Meeting a charged helix and a greasy strand with one nanobody

How does one small protein surface satisfy two kinds of chemistry at once? The target is the dinitrogenase iron-molybdenum cofactor biosynthesis protein, from Bacteria, and the sequence used here may be one domain of it. The site offers a helix crowded with lysine and arginine, with some acid mixed in, beside a strand and a loop that expose leucine, phenylalanine and more acid. A binder needs negative charge for the first, greasy surface for the second, and care wherever acid lies close to acid.

The binder is a nanobody, a single antibody domain that grips mainly with three loops, CDR1 to CDR3. Everything said here about structure and binding comes from computer prediction; none of it has been measured at the bench.

Target sequence: MKICITSQGNNLDSEIDPRFGRCKYFIFVDKDGLEFEAIQNPNVEARGGAGIQSGQLVAGREVEAVLTGNVGPNAFETLKAANIDVITGLSGTVKEAIARYKKGEFEVTQGPSVSSKFGLPS
Starting nanobody: QVQLQESGGGLVQAGGSLRLSCAVSGSIEDIISVDWYRQAPGKQRELVASLIVGKITEYADSVKGRFTITRDNAKNTVYLQMNSLKPEDTAVYYCHALVVLSLERGRMGEYWGQGTQVTVSS

A model of the two together, with the target as the first chain:
């Protein structure tokens, strides 16, 4: 199983892209095999439906969780329908996010990131 | 090829201080995180402190304000300064690292040290 991190660049030193649907890159990490792959997001400039289209792209790749800054309602519902956990409120680098995920230092988001008081682990 | 060597453990009276060292050797391109775990007899191994991407520190609640994790990049060594030690801190302390082996090939590595005993007498 893999995790997907939204990224502004194509490697582990890249900053997390706070957008899910229109992020610049998806980085897929095999947390057990300790390998990663970056894919440029084809939906960056979609005229509409970027959240759904990006959600479908990620769902097609056997991902257990998405790590991102924010997620909209349509993207969230698409990911939820695919049984993909969504972790929001992340910033910093991709490699920071990987380290935190492997240590269990996260909380799965219960809805779109418009909710006012979801706690993030410190 | 990659090895973690802990040192600095020993016997100390309550209220005392120790500094643990974790030296990272071998062929790596970068360090994502270096962490200290501890395991007391009959208990599960628990995370004590993390240093992520050389600058973000996180601590277990039980050691906040007493323990400080730092890095010496020149020596590729991470330190855990343990002040105001309590008998409850008695455990084997393990160094753990998540590293980048090859950015180009998308490879990471995860390594543990052998452990160093810390014993705090009352």
């Amino acid at each position: 199983m893999k995790i997907c991190i939204t990224s502004q660049g194509n490697n582990l030193d890249s900053e997390i892209d706070p957008r899910f649907g229109r992020c610049k890159y998806f980085i897929f990490v095999d947390k057990d095999g300790l390998e990663f792959e970056a894919i440029q997001n084809p939906n960056v400039e979609a005229r509409g439906g970027a959240g759904i289209q990006s959600g479908q792209l990620v769902a097609g790749r056997e991902v257990e969780a998405v790590l991102t800054g924010n997620v909209g309602p349509n993207a969230f519902e698409t990911l939820k329908a695919a049984n993909i956990d969504v972790i929001t409120g992340l910033s910093g680098t991709v490699k920071e996010a990987i380290a935190r995920y492997k240590k269990g230092e996260f909380e799965v988001t219960q809805g779109p990131s418009v909710s006012s008081k979801f706690g993030l682990p410190s | 090829q990659v090895q973690l060597q802990e040192s600095g453990g020993g016997l100390v009276q309550a209220g005392g201080s120790l500094r643990l060292s974790c030296a990272v050797s071998g062929s790596i391109e970068d360090i994502i995180s270096v962490d200290w775990y501890r395991q007391a007899p009959g208990k599960q191994r628990e995370l004590v402190a993390s240093l992520i991407v050389g600058k973000i520190t996180e601590y277990a609640d039980s050691v906040k304000g007493r323990f400080t994790i730092t890095r010496d990049n020149a020596k590729n060594t991470v330190y855990l300064q343990m002040n105001s030690l309590k008998p409850e801190d008695t455990a084997v302390y393990y160094c753990h690292a998540l590293v980048v082996l090859s950015l180009e090939r998308g490879r990471m590595g995860e390594y543990w040290g052998q452990g160093t005993q810390v014993t705090v007498s009352s």

Residues are numbered sequentially along each chain, not by an antibody scheme. At the start, the binder's Asp30 and Asp35 in CDR1 pair with the target's Lys95 and Lys103. Glu58 in CDR2 pairs with Arg100, and Glu110 in CDR3 with Lys102. Leu103 and Met108, also in CDR3, cover the greasy part around Leu12 and Leu34. Each round makes one swap in the working design, meaning the best so far.

What happens if a CDR3 glycine gains a side chain? Take glycine 109 to valine, where the glycine only grazes the target's Leu34. The variant is predicted to bind far worse, so the working design stays as it is. The model finds no placement it can trust, so there are no new contacts to read. Perhaps the added bulk does not fit here.

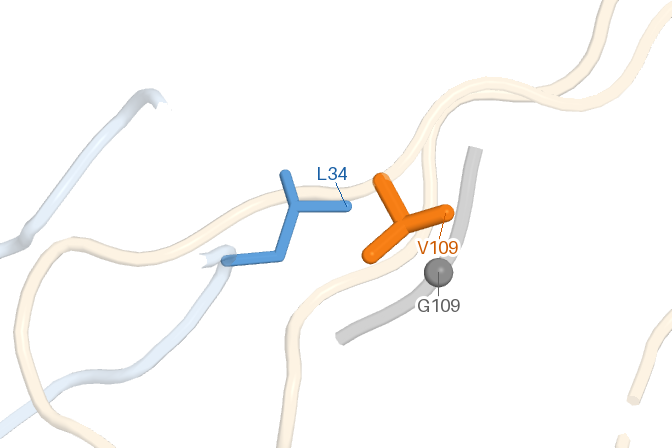
Glycine 109 to valine, with the variant laid onto the earlier design's pose: the old residue is gray, the new one orange and the target's Leu34 blue. Dashes in these pictures mark polar contacts in a single prediction; a bond that most other predictions lack is treated as absent in the text.

Can a residue with no steady contact matter? In CDR1, isoleucine 31 to tryptophan tests a side chain that touches nothing on the target for long. Predicted affinity increases greatly, and Trp31 joins the working design. Yet it only brushes Lys95, while Leu98 loses its contact with Ala99. The contacts do not explain a gain of this size.

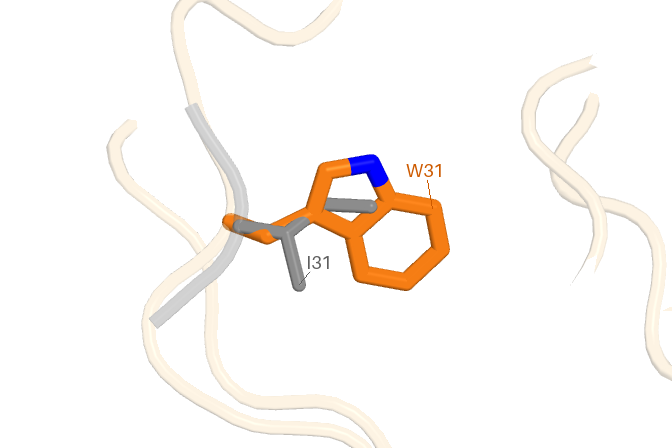
Isoleucine 31 to tryptophan, old side chain gray and new one orange, with no target residue close enough to be drawn.

Would more negative charge help near the lysines? The next swap is serine 33 to glutamate in CDR1, where the serine lightly meets Ala99 and Lys103. It scores below the working design, which is kept. Glu33 does form a salt bridge with Lys103 and rests against Ala99, and Ser50 gains a hydrogen bond to Lys103. But Asp35 and Leu47 lose packing against that same lysine, and Val53 loses Glu96. One possible reading is that the new charge competes for a lysine already in use.

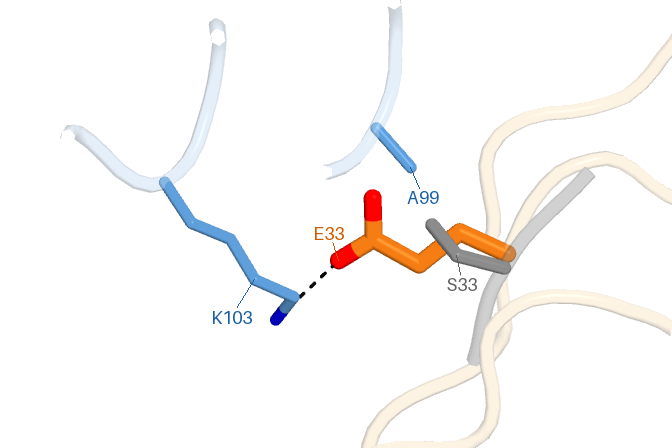
Serine 33 to glutamate, old side chain gray and new one orange, near the target's Ala99 and Lys103.

How much does a single methylene group count? Isoleucine 52 to valine trims a CDR2 side chain that lies against Glu96 and Lys103. The swap is expected to reduce affinity severely, and the isoleucine stays. No reliable pose emerges, so contacts cannot say why; the smaller side chain may simply fill the space less well.

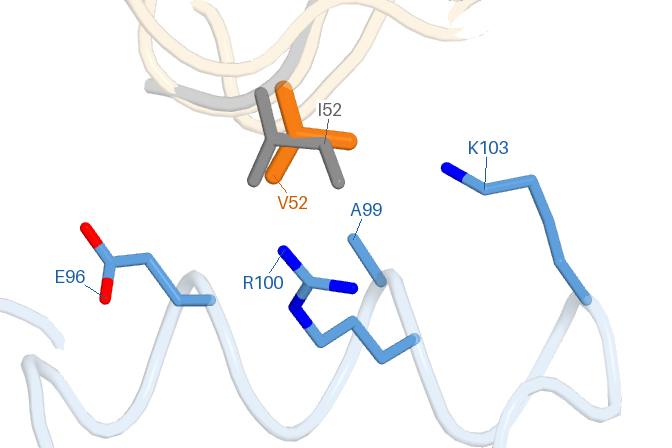
Isoleucine 52 to valine, old side chain gray and new one orange, near the target's Glu96, Ala99, Arg100 and Lys103.

What if the neighboring greasy residue becomes a rigid one? Isoleucine 56 to proline, also in CDR2, changes a side chain that covers Glu96. This variant is predicted to bind worse and is set aside. Pro56 holds no steady contact, Val53 loses both Lys95 and Glu96, and Leu47 loses Lys103. Ser50 gains a hydrogen bond to Lys103, but Lys55 now sits near Arg100, like charge beside like. Proline's stiffness may disturb the loop.

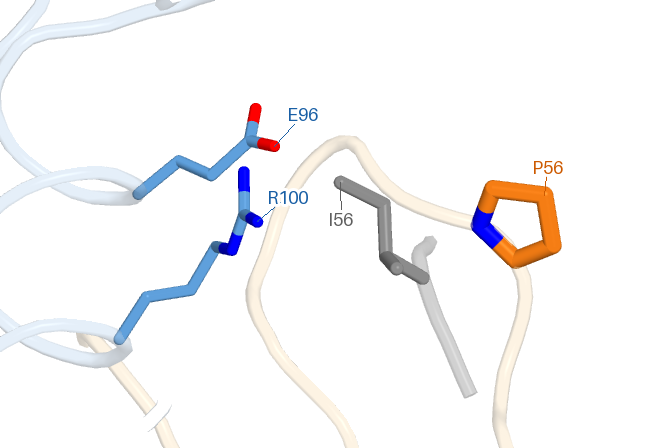
Isoleucine 56 to proline, old side chain gray and new one orange, near the target's Glu96 and Arg100.

Does Asp35 need its charge, or only its shape? Aspartate 35 to asparagine keeps nearly the same size but is neutral. The original lies against Lys103 and forms a salt bridge with it. Predicted affinity decreases sharply, and the aspartate is retained. Asn35 merely skims Lys103. Ser50 and Glu58 pick up polar contacts with that lysine, while Leu47 and Ile52 lose their packing there and Leu103 loses Phe36. The likely reason is the missing negative charge.

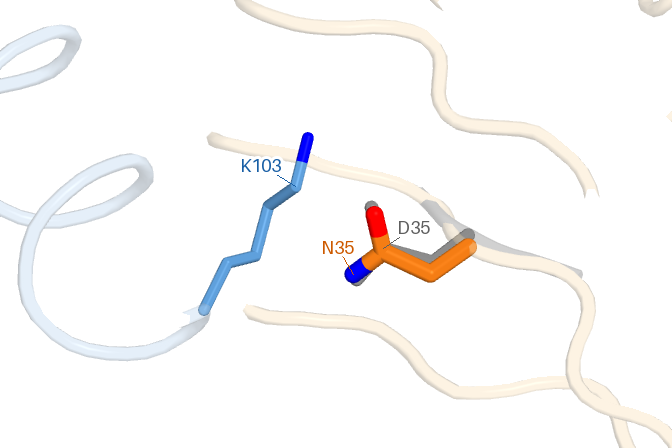
Aspartate 35 to asparagine, old side chain gray and new one orange, near the target's Lys103.

Could a small CDR2 residue do more if it were large and aromatic? Serine 50 to tyrosine replaces a side chain that just reaches Lys103. The result scores below the working design, so Ser50 remains. Tyr50 actually makes more contact, lying against Lys103 and Glu105 and hydrogen-bonding to Glu105. Glu58 also moves out of Glu105's way. Against that, Val53 loses Lys95 and Glu96, so the larger ring may cost more nearby than it earns.

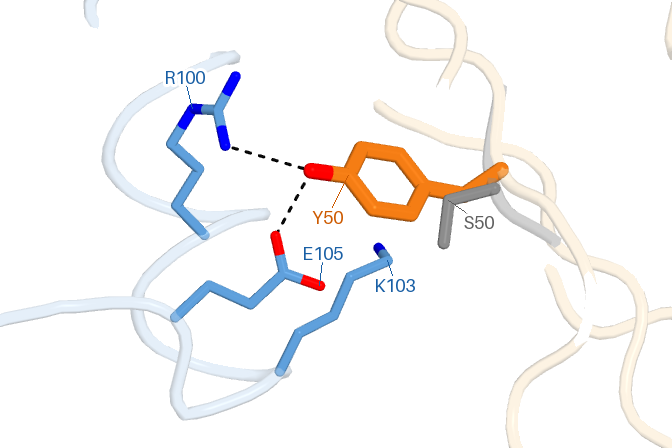
Serine 50 to tyrosine, old side chain gray and new one orange, near the target's Arg100, Lys103 and Glu105.

Are two greasy side chains of similar size interchangeable? Leucine 98 to methionine, in CDR3, alters a residue that leans on Lys102. The swap is predicted to bind far worse and goes no further. The model gives no dependable pose, and the contacts leave the reason open; methionine's greater flexibility is one candidate.

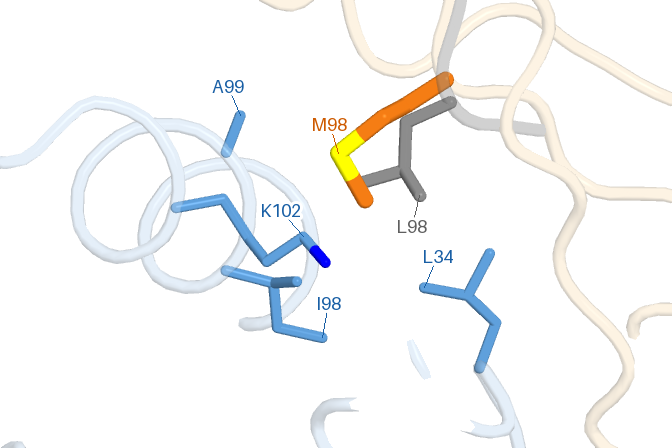
Leucine 98 to methionine, old side chain gray and new one orange, near the target's Leu34, Ile98, Ala99 and Lys102.

What about adding a ring close by? Valine 100 to phenylalanine enlarges a CDR3 residue that makes only slight contact with Leu12 and Lys95. It is expected to reduce affinity by a wide margin, and the valine stays. Again no trustworthy pose appears. Phenylalanine may be too large for this spot.

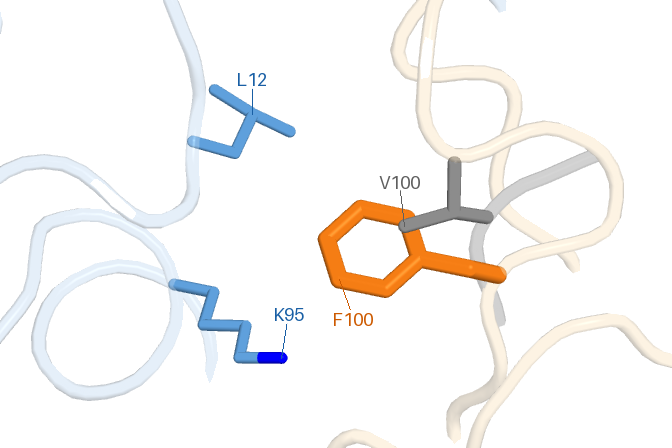
Valine 100 to phenylalanine, old side chain gray and new one orange, near the target's Leu12 and Lys95.

Back to position 35: what if the side chain goes altogether? Aspartate 35 to glycine removes both the packing and the salt bridge to Lys103. Predicted affinity falls heavily, and Asp35 keeps its place. The pose cannot be trusted, but the result agrees with the asparagine round: neither variant has a charge to offer Lys103.

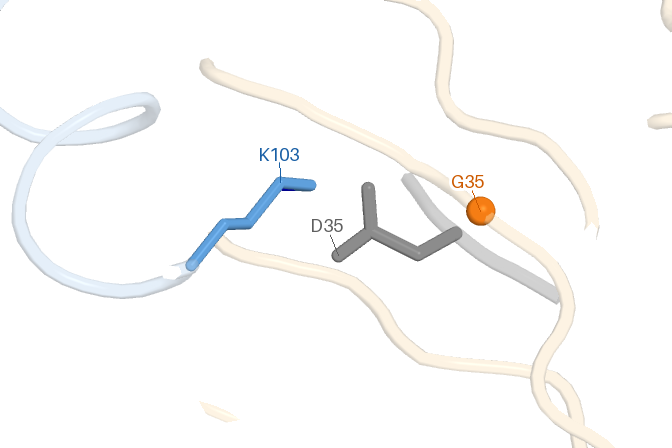
Aspartate 35 to glycine, old side chain gray and new one orange, near the target's Lys103.

If tyrosine is a big step at position 50, what does a small one do? Serine 50 to threonine adds one methyl group to the residue that just reaches Lys103. The variant is predicted to bind worse, leaving the serine in place. Thr50 packs more fully against Lys103, but Asp35 loses its packing there. The extra bulk may crowd the aspartate.

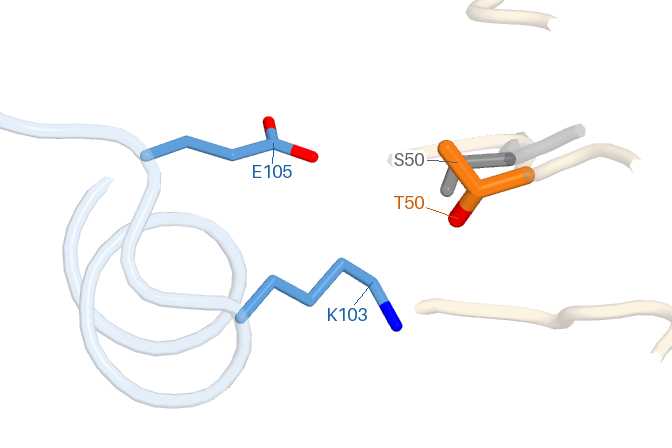
Serine 50 to threonine, old side chain gray and new one orange, near the target's Lys103 and Glu105.

Can the greasy end of CDR3 use a broader surface? Leucine 103 to tryptophan starts from a side chain that covers Asn11, Leu12 and Phe36. This one scores above the working design, and Trp103 is carried forward. It keeps those three contacts and adds Asp13 and Lys95. Met108 reaches Val29 and Phe36, and the backbone of Trp31 hydrogen-bonds to Lys95, though Asp35 and Ile52 lose packing against Lys103. A large aromatic surface plausibly suits this mostly greasy patch.

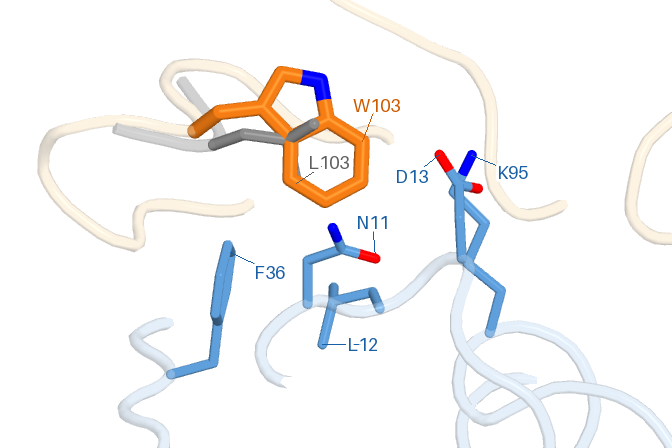
Leucine 103 to tryptophan, old side chain gray and new one orange, near the target's Asn11, Leu12, Asp13, Phe36 and Lys95.

Does Glu110 work through its charge or its bulk? Glutamate 110 to glutamine, in CDR3, separates the two, since the original both packs against Leu34 and pairs with Lys102. The swap is predicted to bind far worse, and the glutamate stays. Gln110 keeps Leu34 but has no salt bridge, and the Trp31 backbone hydrogen bond disappears. The lost charge is the simplest explanation.

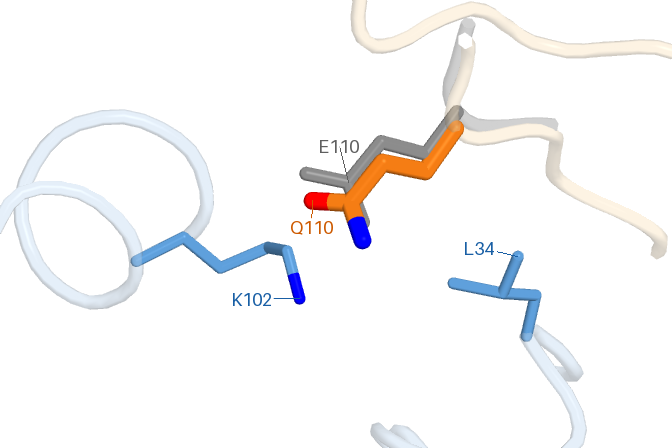
Glutamate 110 to glutamine, old side chain gray and new one orange, near the target's Leu34 and Lys102.

Now that Trp103 is present, does serine 33 to glutamate behave differently? Ser33 still only grazes Ala99 and Lys103. Predicted affinity decreases again, this time by a large step, and the serine is kept. Glu33 once more pairs with Lys103 and meets Ala99, Ser50 gains its hydrogen bond to Lys103, and Met108 gains Glu35. Trp103, however, loses Lys95. As before, the added salt bridge does not seem to repay the disturbance.

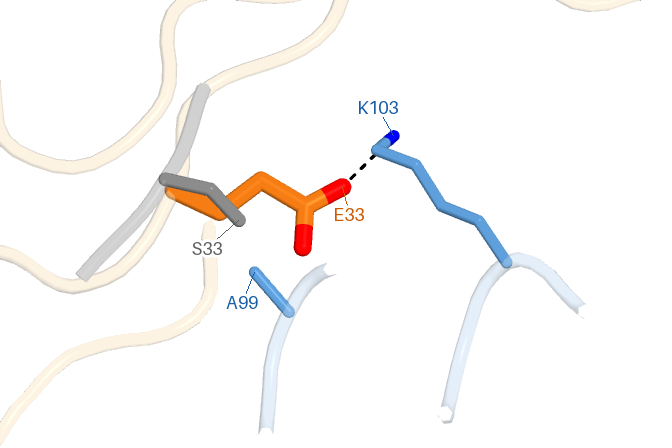
Serine 33 to glutamate in the design carrying Trp103, old side chain gray and new one orange, near the target's Ala99 and Lys103.

Can an acid be the right charge at the wrong length? Aspartate 30 to glutamate, in CDR1, tests a residue that pairs with Lys95 while sitting uneasily near Asp13. The longer acid is expected to reduce affinity strongly, so Asp30 remains. Glu30 keeps the salt bridge and even escapes Asp13, and Ser50 gains a hydrogen bond to Lys103. Yet Trp31, Val53 and Trp103 all lose contacts with Lys95. The added length may upset the cluster around that lysine.

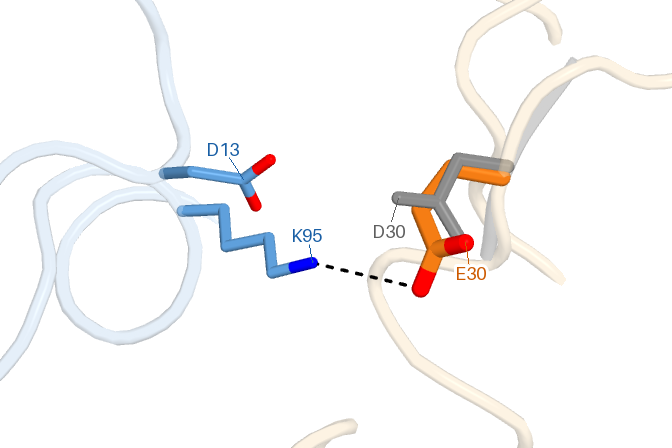
Aspartate 30 to glutamate, old side chain gray and new one orange, near the target's Asp13 and Lys95.

Is isoleucine 52 to valine any easier in the present design? Ile52 now lies against Glu96 and Ala99. The variant is predicted to bind worse, and the isoleucine stays. This time there is a pose to read: Val52 touches Lys95 and Glu96 but gives up Ala99, while Ser50 gains Lys103. Less greasy surface is a reasonable suspect.

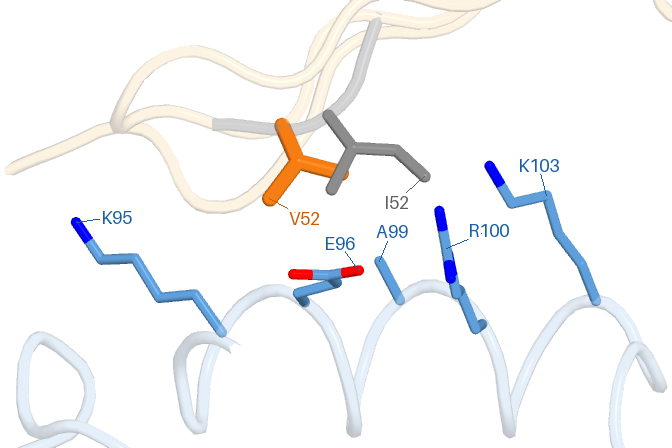
Isoleucine 52 to valine in the design carrying Trp103, old side chain gray and new one orange, near the target's Lys95, Glu96, Ala99, Arg100 and Lys103.

What if a greasy CDR2 residue beside a lysine becomes an acid? Valine 53 to aspartate changes a side chain that packs against Lys95, with the target's Asp13 not far away. The swap is expected to enhance affinity, and Asp53 enters the working design. It still packs against Lys95, now with a salt bridge, and hydrogen-bonds to Thr93. It also comes near Asp13, an unfavorable pairing of like charges. Attraction to the lysine probably outweighs that.

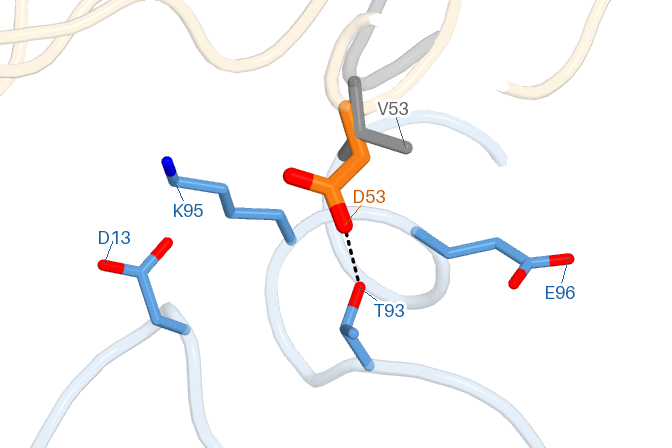
Valine 53 to aspartate, old side chain gray and new one orange, near the target's Asp13, Thr93, Lys95 and Glu96.

The rounds end with this as the best design overall, carrying Trp31, Trp103 and Asp53, and it is predicted to bind far better than the start.

Final nanobody: QVQLQESGGGLVQAGGSLRLSCAVSGSIEDWISVDWYRQAPGKQRELVASLIDGKITEYADSVKGRFTITRDNAKNTVYLQMNSLKPEDTAVYYCHALVVLSWERGRMGEYWGQGTQVTVSS

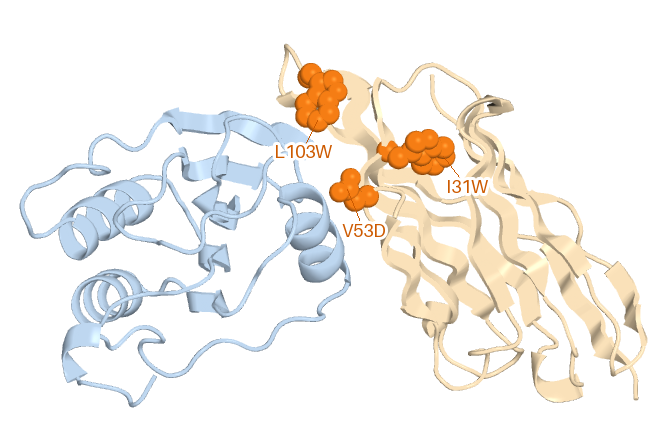
The whole final complex, target pale blue and binder pale orange, with the side chains that differ from the start as orange spheres.

So what does this target want from a binder? The predictions favor acids matched to its basic residues: Asp30 and Asp53 for Lys95, Asp35 for Lys103, and Glu110 for Lys102. Glu58 faces Arg100 too, but no round tests it. Charge alone is not enough, since glutamate at 33 lowers the prediction twice and glutamate at 30 fails to replace aspartate.

The greasy patch favors a broad aromatic at 103, beside an untested Met108. Tryptophan at 31 is also favored, for reasons the contacts leave unclear. Isoleucine suits 52 better than valine does, and 56 better than proline does; leucine at 98 is preferred to methionine.

What is best avoided? The predictions speak against neutral replacements at 35 and 110, larger residues in place of Ser50, phenylalanine at 100 and valine at 109. Where no reliable pose emerged, the warning is clearer than its cause.